Researcher: The target is a DUF551 domain-containing protein from Mesorhizobium.

Target sequence: MPLRLVIENATAEELARGVAAAEAVFESSEISCEDAMSGLLAVELWDMKGFPEDAEPSEEQDAAATVWFKAERAACEACCAGWPEDKVVRAHRVLGIGPVEPKVKTANLATWPDRQRRYREIIKRLETATGPDRQLDIDICYVMGWVNEPGTPEEAAELGLPYLTGNLAEVAAITEKSLQGWTIEIDQNLCDARVIEPERDEDNDDHMSVAAWRCPDGYLHMEKPPANTAIALTLAAMRLQADSFLPQAW

Starting minibinder: MRILRDEFGNRYEVDTELELIQPDGEVVTVDIDAKSPREYLLAVLLLGEKGYRFTESAAEKLEEFAEMAEDNGDYRSASFLEFLISRFR

Co-folded model of the target and the binder:
């Protein structure tokens, strides 16, 4: 199995240097990368619901996981040699196993744990938007990972990015594809939108729903309605996206 | 097909029905009952440890899952899936 190093803004030469350093750690530790990964998997998953209590990681598995972290540290240090310290700290850095050539992504997001903060920032901008906002559309696409860096409206037009604050039909299509079986409700009179969980049982009236501004329990997310119904639906989706206890919209 | 989401809201569109080889050699279809990608990954691990092995169809579905994990920036889960496929195929 080939080792693979993912480090933001690293060159191919820097990544190869990092992989070689990780391989040296596995060789000197006399533990294969596969055995180290097996130990890491045991350590990372033992606490999850459904994992048997007597399946706690053994001392051998803990030691193997430690070798993996040592290899990951060595790879990162070798790859980032000579980098400014704040560049190193900000870079997403993961040692893994997989195809030698990483897939080209449309976007490369800032990693854990920044996403919820970014969703909440987007929500605040949507709440205060006064109408369609093409830069806001672009920034949402970036936070969602649909583009790899924020761009200009001209670049967004060339990429065909959706009009999330200006075109209700596009927002609805994205939401329907992502939330298969959910109901989308648009209230044009109140300028509100809701996404409603599918019914599990006709006798069960407890359906989760997320609204742009008027919650079922009477709580108001906003004192005034969203600026338009595209923004309303985008808001409802982003509120679902930002809530760690709810299914994600997109 | 089912939509699973992680704690950060990333979407995984997965086929939860896997064709697996039982320890006795018989092929069965197992429907993975998971509410999140981590639960799915745990369920697959536990089946492998009980002696189940992946058919080519199941391995292909797990590769698609690994690709979605990678696209969502969860390179560790992608690596776990690649390892499980290699170990239990």
């Amino acid at each position: 199995m080939p080792l693979r190093l993912v480090i933001e803004n690293a060159t191919a030469e820097e990544l190869a240097r990092g992989v070689a350093a990780a391989e040296a750690v596995f060789e000197s530790s006399e533990i294969s990368c596969e055995d180290a990964m097996s130990g890491l998997l045991a350590v990372e998953l033992w606490d999850m619901k459904g994992f048997p209590e007597d399946a706690e990681p053994s001392e051998e598995q803990d030691a193997a996981a430690t070798v993996w972290f040592k290899a990951e540290r060595a790879a990162c240090e070798a790859c980032c040699a000579g980098w400014p310290e704040d560049k190193v700290v900000r870079a997403h850095r993961v040692l893994g196993i997989g195809p030698v050539e990483p897939k080209v992504k449309t976007a490369n997001l800032a990693t854990w744990p920044d996403r919820q903060r970014r969703y909440r920032e987007i929500i605040k901008r949507l709440e205060t938007a006064t109408g369609p906002d093409r830069q806001l559309d672009i920034d949402i696409c970036y936070v969602m990972g649909w583009v790899n860096e924020p761009g200009t409206p001209e670049e967004a037009a060339e990429l065909g990015l959706p009009y999330l604050t200006g075109n209700l039909a596009e927002v609805a299509a994205i939401t329907e594809k992502s939330l298969q079986g959910w109901t989308i409700e648009i209230d044009q009179n109140l300028c509100d939108a809701r996404v409603i969980e599918p019914e599990r049982d006709e006798d069960n009236d407890d359906h989760m729903s997320v609204a742009a501004w008027r919650c079922p329990d009477g709580y108001l997310h906003m004192e005034k309605p969203p600026a338009n119904t595209a923004i309303a639906l985008t808001l409802a989706a982003m509120r679902l996206q930002a809530d760690s206890f709810l299914p994600q919209a997109w | 097909m089912r939509i699973l989401r992680d704690e950060f809201g990333n979407r995984y569109e997965v086929d939860t029905e896997l064709e697996l080889i039982q320890p006795d050699g018989e092929v069965v279809t197992v429907d993975i009952d998971a509410k999140s990608p981590r639960e799915y990954l745990l369920a697959v691990l536990l089946l492998g440890e009980k002696g189940y092995r992946f058919t080519e169809s199941a391995a292909e579905k797990l590769e698609e899952f690994a690709e979605m994990a990678e696209d969502n920036g969860d390179y560790r889960s992608a690596s776990f899936l690649e390892f499980l496929i290699s170990r239990f195929r």

Modeller: Every structure and change in binding described here is predicted, not measured.

Researcher: The first variant is Gly73→Val, in a binder loop where the glycine only grazes target His92 and Lys105. How does it fare?

Modeller: It ranks about level with the starting design, which remains the template, the best design so far. Valine just brushes target His92 and Asn108, so the added side chain probably buries too little surface to matter.

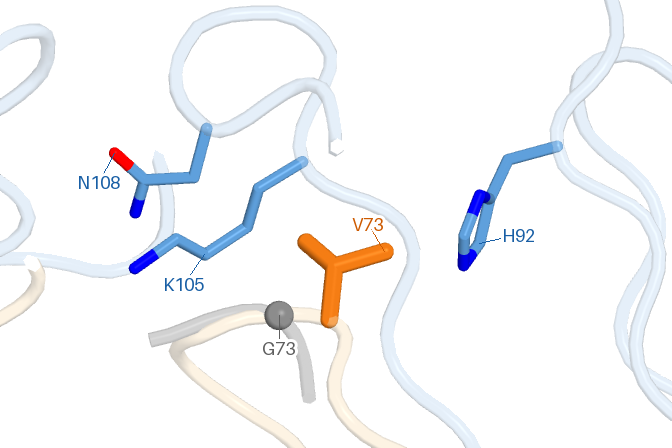
Binder Gly73→Val is shown with the old residue in gray, the new one in orange, and target His92, Lys105 and Asn108 in blue. In every panel, a dashed line is a polar contact in that particular model; some don't hold up in repeat predictions, and the text doesn't count them.

Researcher: What about Arg11→Tyr together with Leu41→Ile? Arg11, on the binder's second strand, lies against target Trp250, and Leu41, on its first helix, against target Leu45.

Modeller: Predicted affinity is higher, and this becomes the template. The binder shifts, with Tyr11 resting on target Trp146 and forming backbone-to-backbone hydrogen bonds with target Gly145 and Trp146. Ile41 only skims target Leu45. Binder Ile3, Arg38 and Glu39 gain contact with target Leu159, Leu45 and Met48, respectively, while binder Arg5 leaves target Gln248 and binder Asn10 loses its hydrogen bond to target Arg115. The new seating may explain the gain, but neither edit can be credited alone.

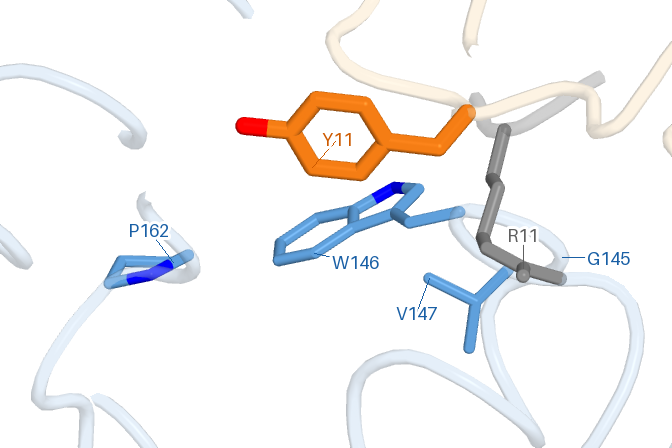
Binder Arg11→Tyr is shown near target Gly145, Trp146, Val147 and Pro162, with the old binder laid onto the new pose.

Researcher: On the same binder strand, Glu13 sits against target Asn148. What does Glu13→Tyr do?

Modeller: Predicted affinity hardly moves, so the template keeps Glu13. The tyrosine leans on target Trp146, while binder Ile3 loses touch with target Leu159. The gain and the loss may cancel.

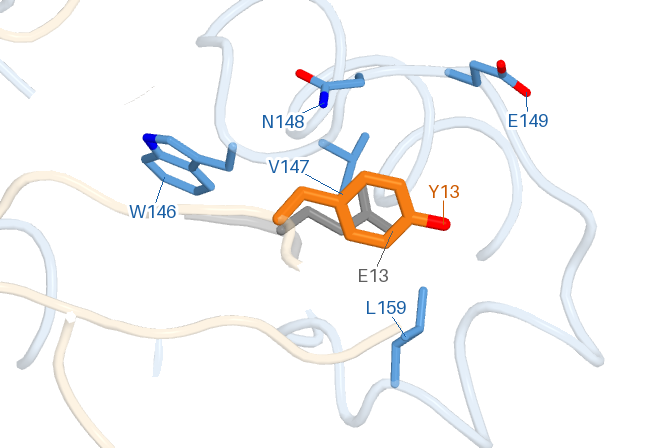
Binder Glu13→Tyr is shown near target Trp146, Asn148 and Leu159, with the old binder overlaid on the new pose.

Researcher: And Leu42→Tyr, in the binder's first helix? The leucine contacts target Gly50 and Phe51.

Modeller: That variant is predicted to bind more weakly, and the leucine stays. Tyrosine lies against target Leu45, Met48 and Lys49 instead, and binder Arg38 comes away from target Leu45. A longer, rigid side chain with a polar tip seems to fit this largely nonpolar patch less well.

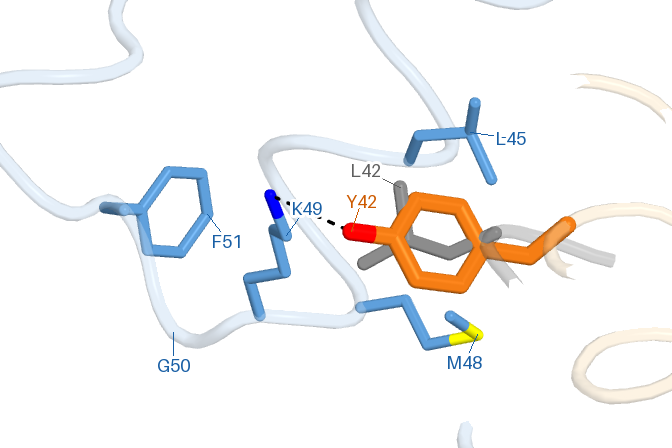
Binder Leu42→Tyr is shown with target Leu45, Met48, Lys49, Gly50 and Phe51.

Researcher: A turn along that helix, binder Leu45 meets target Leu41. How does Leu45→Phe compare?

Modeller: It ranks higher, and Phe45 joins the template. The ring reaches target Ala42 as well as Leu41. The binder repositions, and its Arg87 gives up a hydrogen bond to target Ser38. Alanine's small side chain plausibly leaves room for a broad ring, and covering more of this hydrophobic helix face may outweigh the lost bond.

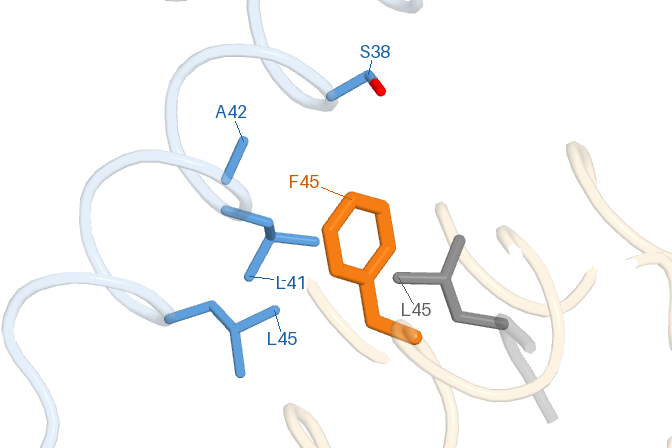
Binder Leu45→Phe is shown with target Ser38, Leu41, Ala42 and Leu45.

Researcher: Met68, in the binder's second helix, has no consistent contact with the target. What happens with Met68→Ala?

Modeller: The ranking is essentially unchanged, and so the methionine is retained. Alanine makes no lasting contact either, which suggests that this side chain contributes little to the interface.

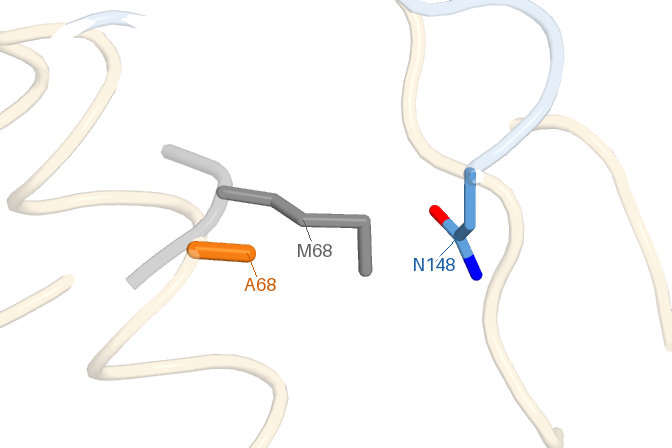
Binder Met68→Ala is shown with target Asn148.

Researcher: Take Glu13→Arg with Glu70→Lys. Binder Glu13 now only brushes target Asn148, while Glu70, in the binder's second helix, forms a salt bridge with target Arg4.

Modeller: Predicted affinity is about the same, and neither edit is kept. Arg13 finds no stable partner. Lys70 puts a positive charge near target Arg4 but pairs with target Glu101. As the binder shifts, its Ser79 hydrogen-bonds to target Arg4 and its Glu82 takes over the salt bridge there, which may compensate for the charge reversal.

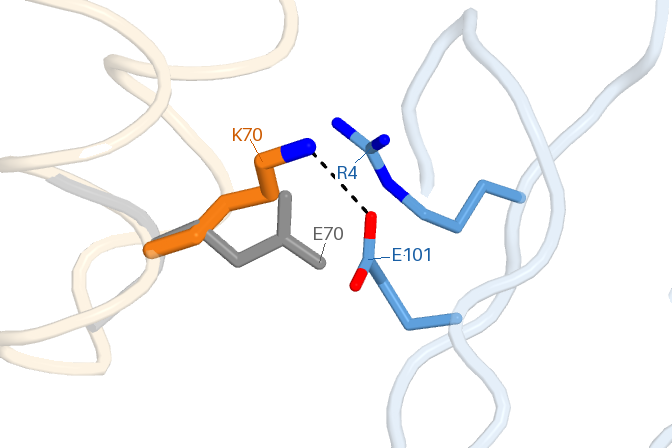
Binder Glu70→Lys is shown with target Arg4 and Glu101, with the old binder superposed on the new pose.

Researcher: How about Phe8→Tyr with Glu13→Asp? In this template Phe8, in a binder loop, has no persistent target contact, and Glu13 still just grazes target Asn148.

Modeller: The variant ranks alongside the template, which stands. In a shifted pose, Tyr8 rests against target Trp112, and the shorter Asp13 holds no contact. The contacts don't explain why the added aromatic packing brings no net gain.

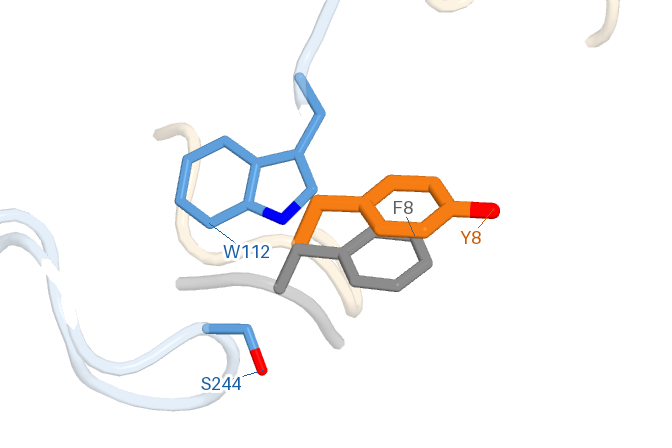
Binder Phe8→Tyr is shown with target Trp112 and Ser244, with the old binder laid onto the new pose.

Researcher: Arg38, in the binder's first helix, makes a salt bridge with target Glu44. What comes of Arg38→Lys?

Modeller: It is predicted to bind about as tightly, so Arg38 stays. The binder moves, but lysine preserves the bridge and also lies along target Met48. Either long, positively charged side chain appears able to serve here.

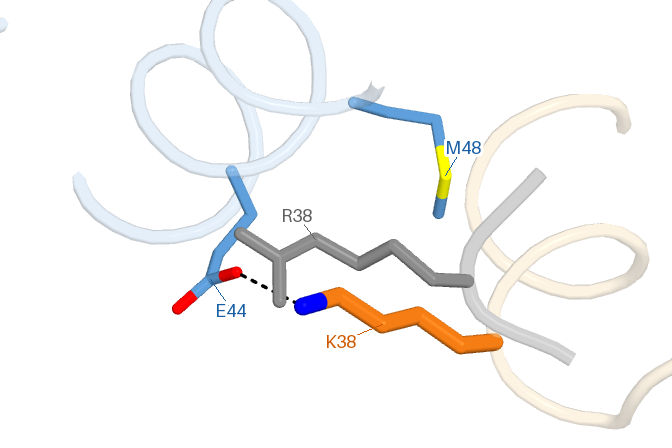
Binder Arg38→Lys is shown with target Glu44 and Met48.

Researcher: In the binder's third helix, Arg87 forms a salt bridge with target Asp35. What about Arg87→Leu?

Modeller: Predicted affinity is lower, and the edit is dropped. Leucine has no lasting hold on the target, although the altered pose brings binder Phe83 against target Met1. The likely cost is the salt bridge, since a nonpolar side chain offers the aspartate no complementary charge.

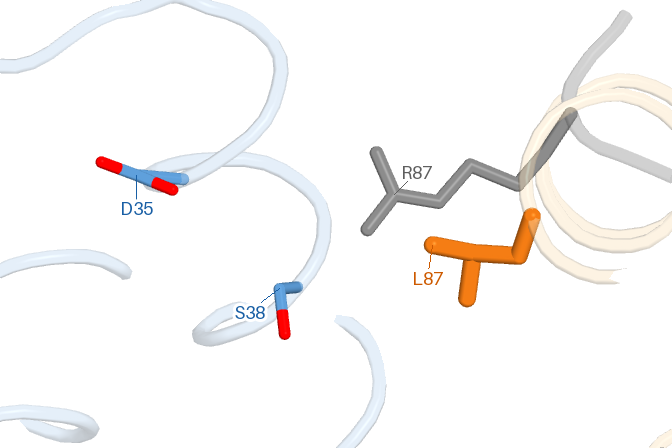
Binder Arg87→Leu is shown with target Asp35 and Ser38.

Researcher: Asn10, on the binder's second strand, currently has no regular partner on the target. How does Asn10→Asp do?

Modeller: There is no real change in rank, and the template keeps Asn10. The pose adjusts and the aspartate forms a salt bridge with target Arg115. Pairing charges means partly stripping them of water, and this bridge may only just repay that cost.

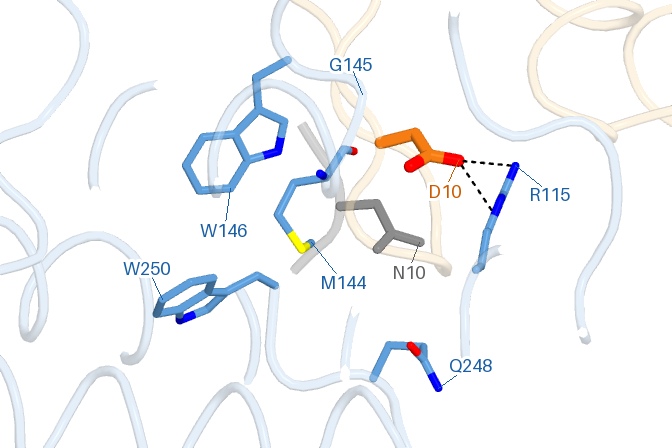
Binder Asn10→Asp is shown among target residues including Arg115, Trp146, Gln248 and Trp250.

Researcher: Next is Phe83→Thr, in the binder's third helix. The ring touches target Glu34, Met37, Ser38, Leu41 and Ile97.

Modeller: This ranks lower, so Phe83 remains. Of those target residues, threonine reaches only Met37. The binder resettles with its Leu84 against target Leu41, but that apparently cannot replace the surface a large hydrophobic ring covers. Threonine is also generally less favorable in a helix.

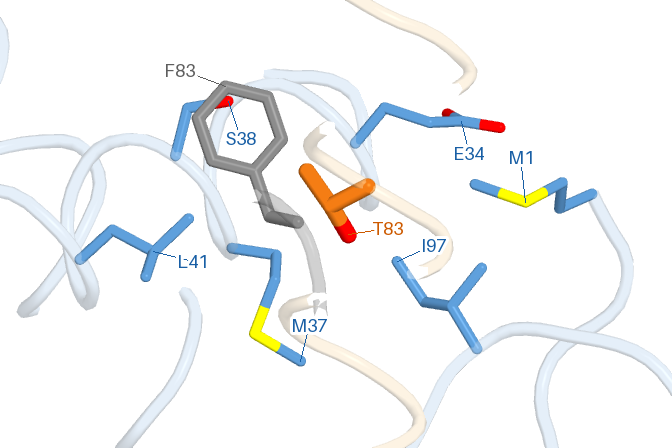
Binder Phe83→Thr is shown with target Met1, Glu34, Met37, Ser38, Leu41 and Ile97.

Researcher: In the same helix, what about Arg76→Lys with Ser79→Thr? Binder Arg76 has a salt bridge to target Glu72, and binder Ser79 sits on target Gly96 while hydrogen-bonding to the backbone of target Ile97.

Modeller: The variant is predicted to bind more weakly, and both edits are left behind. The pose changes, and Lys76 pairs with target Glu44 in place of Glu72, while Thr79 retains the serine's contacts. Losing the Glu72 bridge may hurt, or threonine's extra methyl may sit awkwardly against the target strand. The two effects can't be separated here.

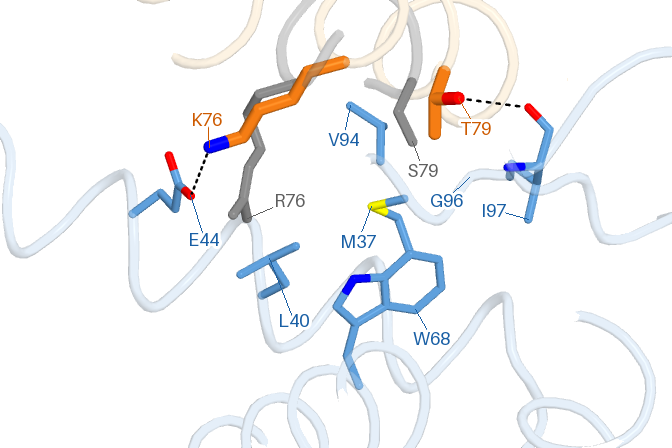
Binder Arg76→Lys and Ser79→Thr are shown among target residues including Glu44, Val94, Gly96 and Ile97.

Researcher: Binder Phe80, also in that helix, lies against target Met37, Leu40 and Leu41. What does Phe80→Arg give?

Modeller: Predicted affinity is higher, and Arg80 enters the template. Arginine lets go of target Leu40 but still contacts Met37 and Leu41, and it adds a salt bridge to target Glu44. With the accompanying shift, binder Ile41 settles against target Leu41. Arginine probably suits a hydrophobic patch with an acidic rim, because its aliphatic stem covers the patch while its charged tip reaches the glutamate.

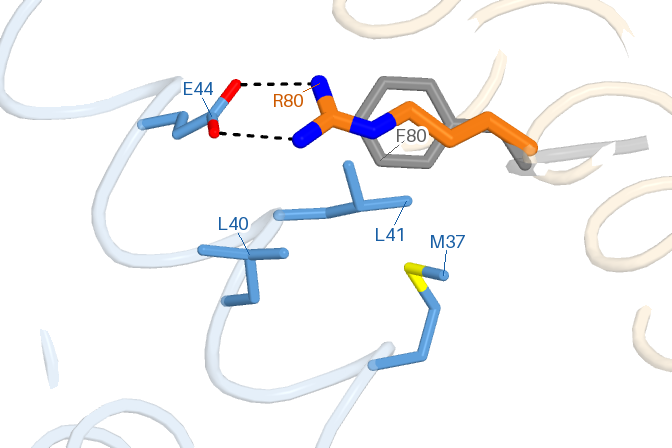
Binder Phe80→Arg is shown with target Met37, Leu40, Leu41 and Glu44.

Researcher: Back on the binder's second strand, Tyr11 no longer keeps up any contact with the target. How does Tyr11→Ile fare?

Modeller: It ranks much the same, so Tyr11 is carried on. Isoleucine only skims target Met144 and Gly145. As the binder shifts, its Glu70 gains a salt bridge to target Lys105, and its Asp71 stops resting against that lysine. In this template, at least, little seems to depend on the tyrosine ring.

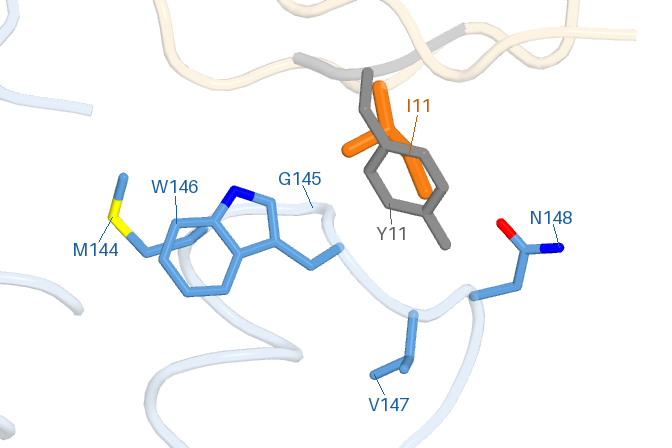
Binder Tyr11→Ile is shown beside target Met144 through Asn148, with the old binder overlaid on the new pose.

Researcher: Binder Leu42 now sits among target Leu41, Glu44, Leu45 and Met48. What is the effect of Leu42→Ala?

Modeller: The variant ranks lower, and the template is unaltered. Alanine contacts target Met48 and Phe51 in a changed pose. Binder Arg38 and Glu39 also come against target Met48, but Arg38 loses its bridge to target Glu44, and binder Ile41 parts from target Leu41. Since tyrosine also ranks lower here, the site seems to favor a nonpolar side chain of about leucine's size.

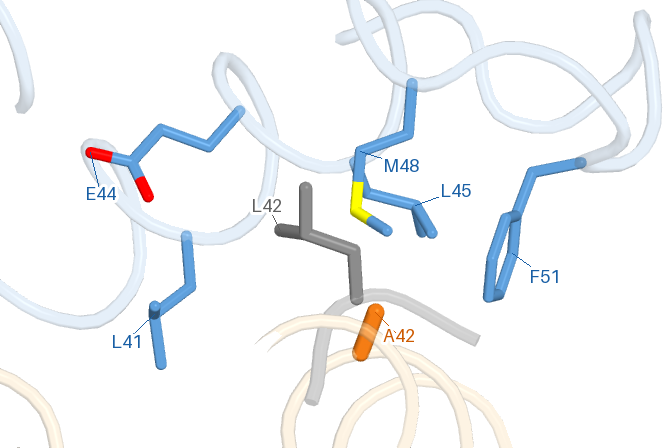
Binder Leu42→Ala is shown with target Leu41, Glu44, Leu45, Met48 and Phe51.

Researcher: And Phe83→Trp? In this template the binder's phenylalanine covers target Glu34, Met37, Ser38 and Leu41.

Modeller: Predicted affinity is comparable, so Phe83 stays. Tryptophan covers the same residues and adds a hydrogen bond to the backbone of target Glu34. The binder shifts, bringing its Phe45 onto target Leu45, while its Ile41 and Asp71 lose their packing against target Leu41 and Lys105, respectively. Set beside the threonine variant, this suggests that broad aromatic coverage matters and either ring supplies it.

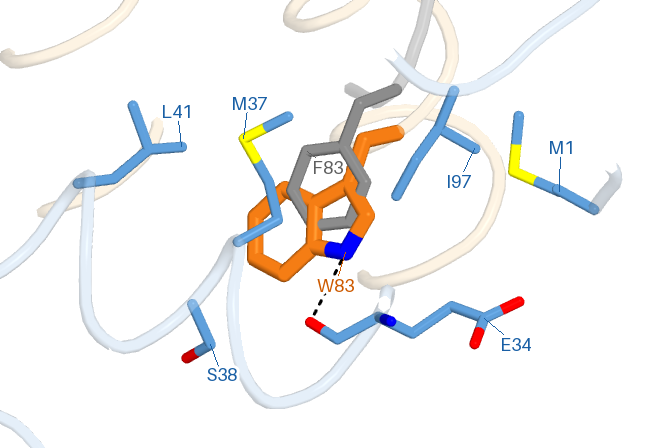
Binder Phe83→Trp is shown with target Met1, Glu34, Met37, Ser38, Leu41 and Ile97.

Researcher: Which design ranks highest overall?

Modeller: The template carrying Arg11→Tyr, Leu41→Ile, Leu45→Phe and Phe80→Arg. It ranks far higher than the starting design, and its interface is predicted with confidence.

Final sequence: MRILRDEFGNYYEVDTELELIQPDGEVVTVDIDAKSPREYILAVFLLGEKGYRFTESAAEKLEEFAEMAEDNGDYRSASRLEFLISRFR

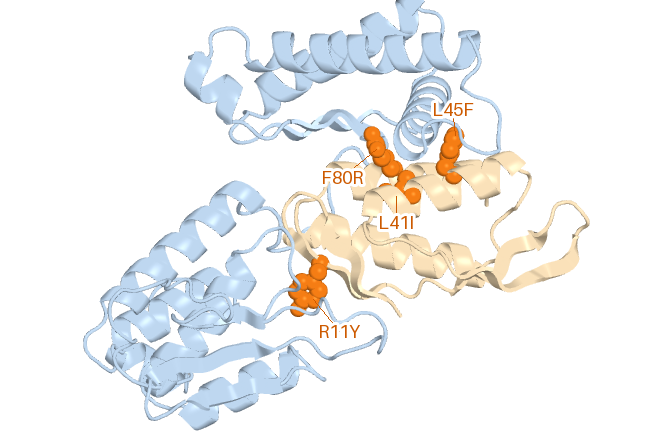
The whole final complex is shown with the target in pale blue, the binder in pale orange, and side chains that differ from the start as orange spheres.

Researcher: So what does this target want from a binder?

Modeller: The predictions favor close hydrophobic coverage of the target's helical face around Met37, Leu41, Ala42, Leu45 and Met48. On the binder, that means leucine at 42, phenylalanine over leucine at 45, and a large aromatic at 83, with Ile41 and Leu46 alongside.

They also favor positive charges facing the nearby acidic residues. Binder Arg80 and either arginine or lysine at 38 pair with target Glu44, and binder Arg76 pairs with target Glu72. Arginine is preferred to leucine at binder position 87 too, though its bridge to target Asp35 is not among the final contacts. Along the target's strands, binder Tyr75 lies against target Val6 and Val94, a contact no variant tests, and binder Ser79 hydrogen-bonds to the backbone of target Ile97.

Most edits at the margins leave predicted affinity level, even when they add a contact. What the predictions argue against in the binder is tyrosine or alanine at 42, threonine at 83, leucine at 87, and lysine at 76 combined with threonine at 79.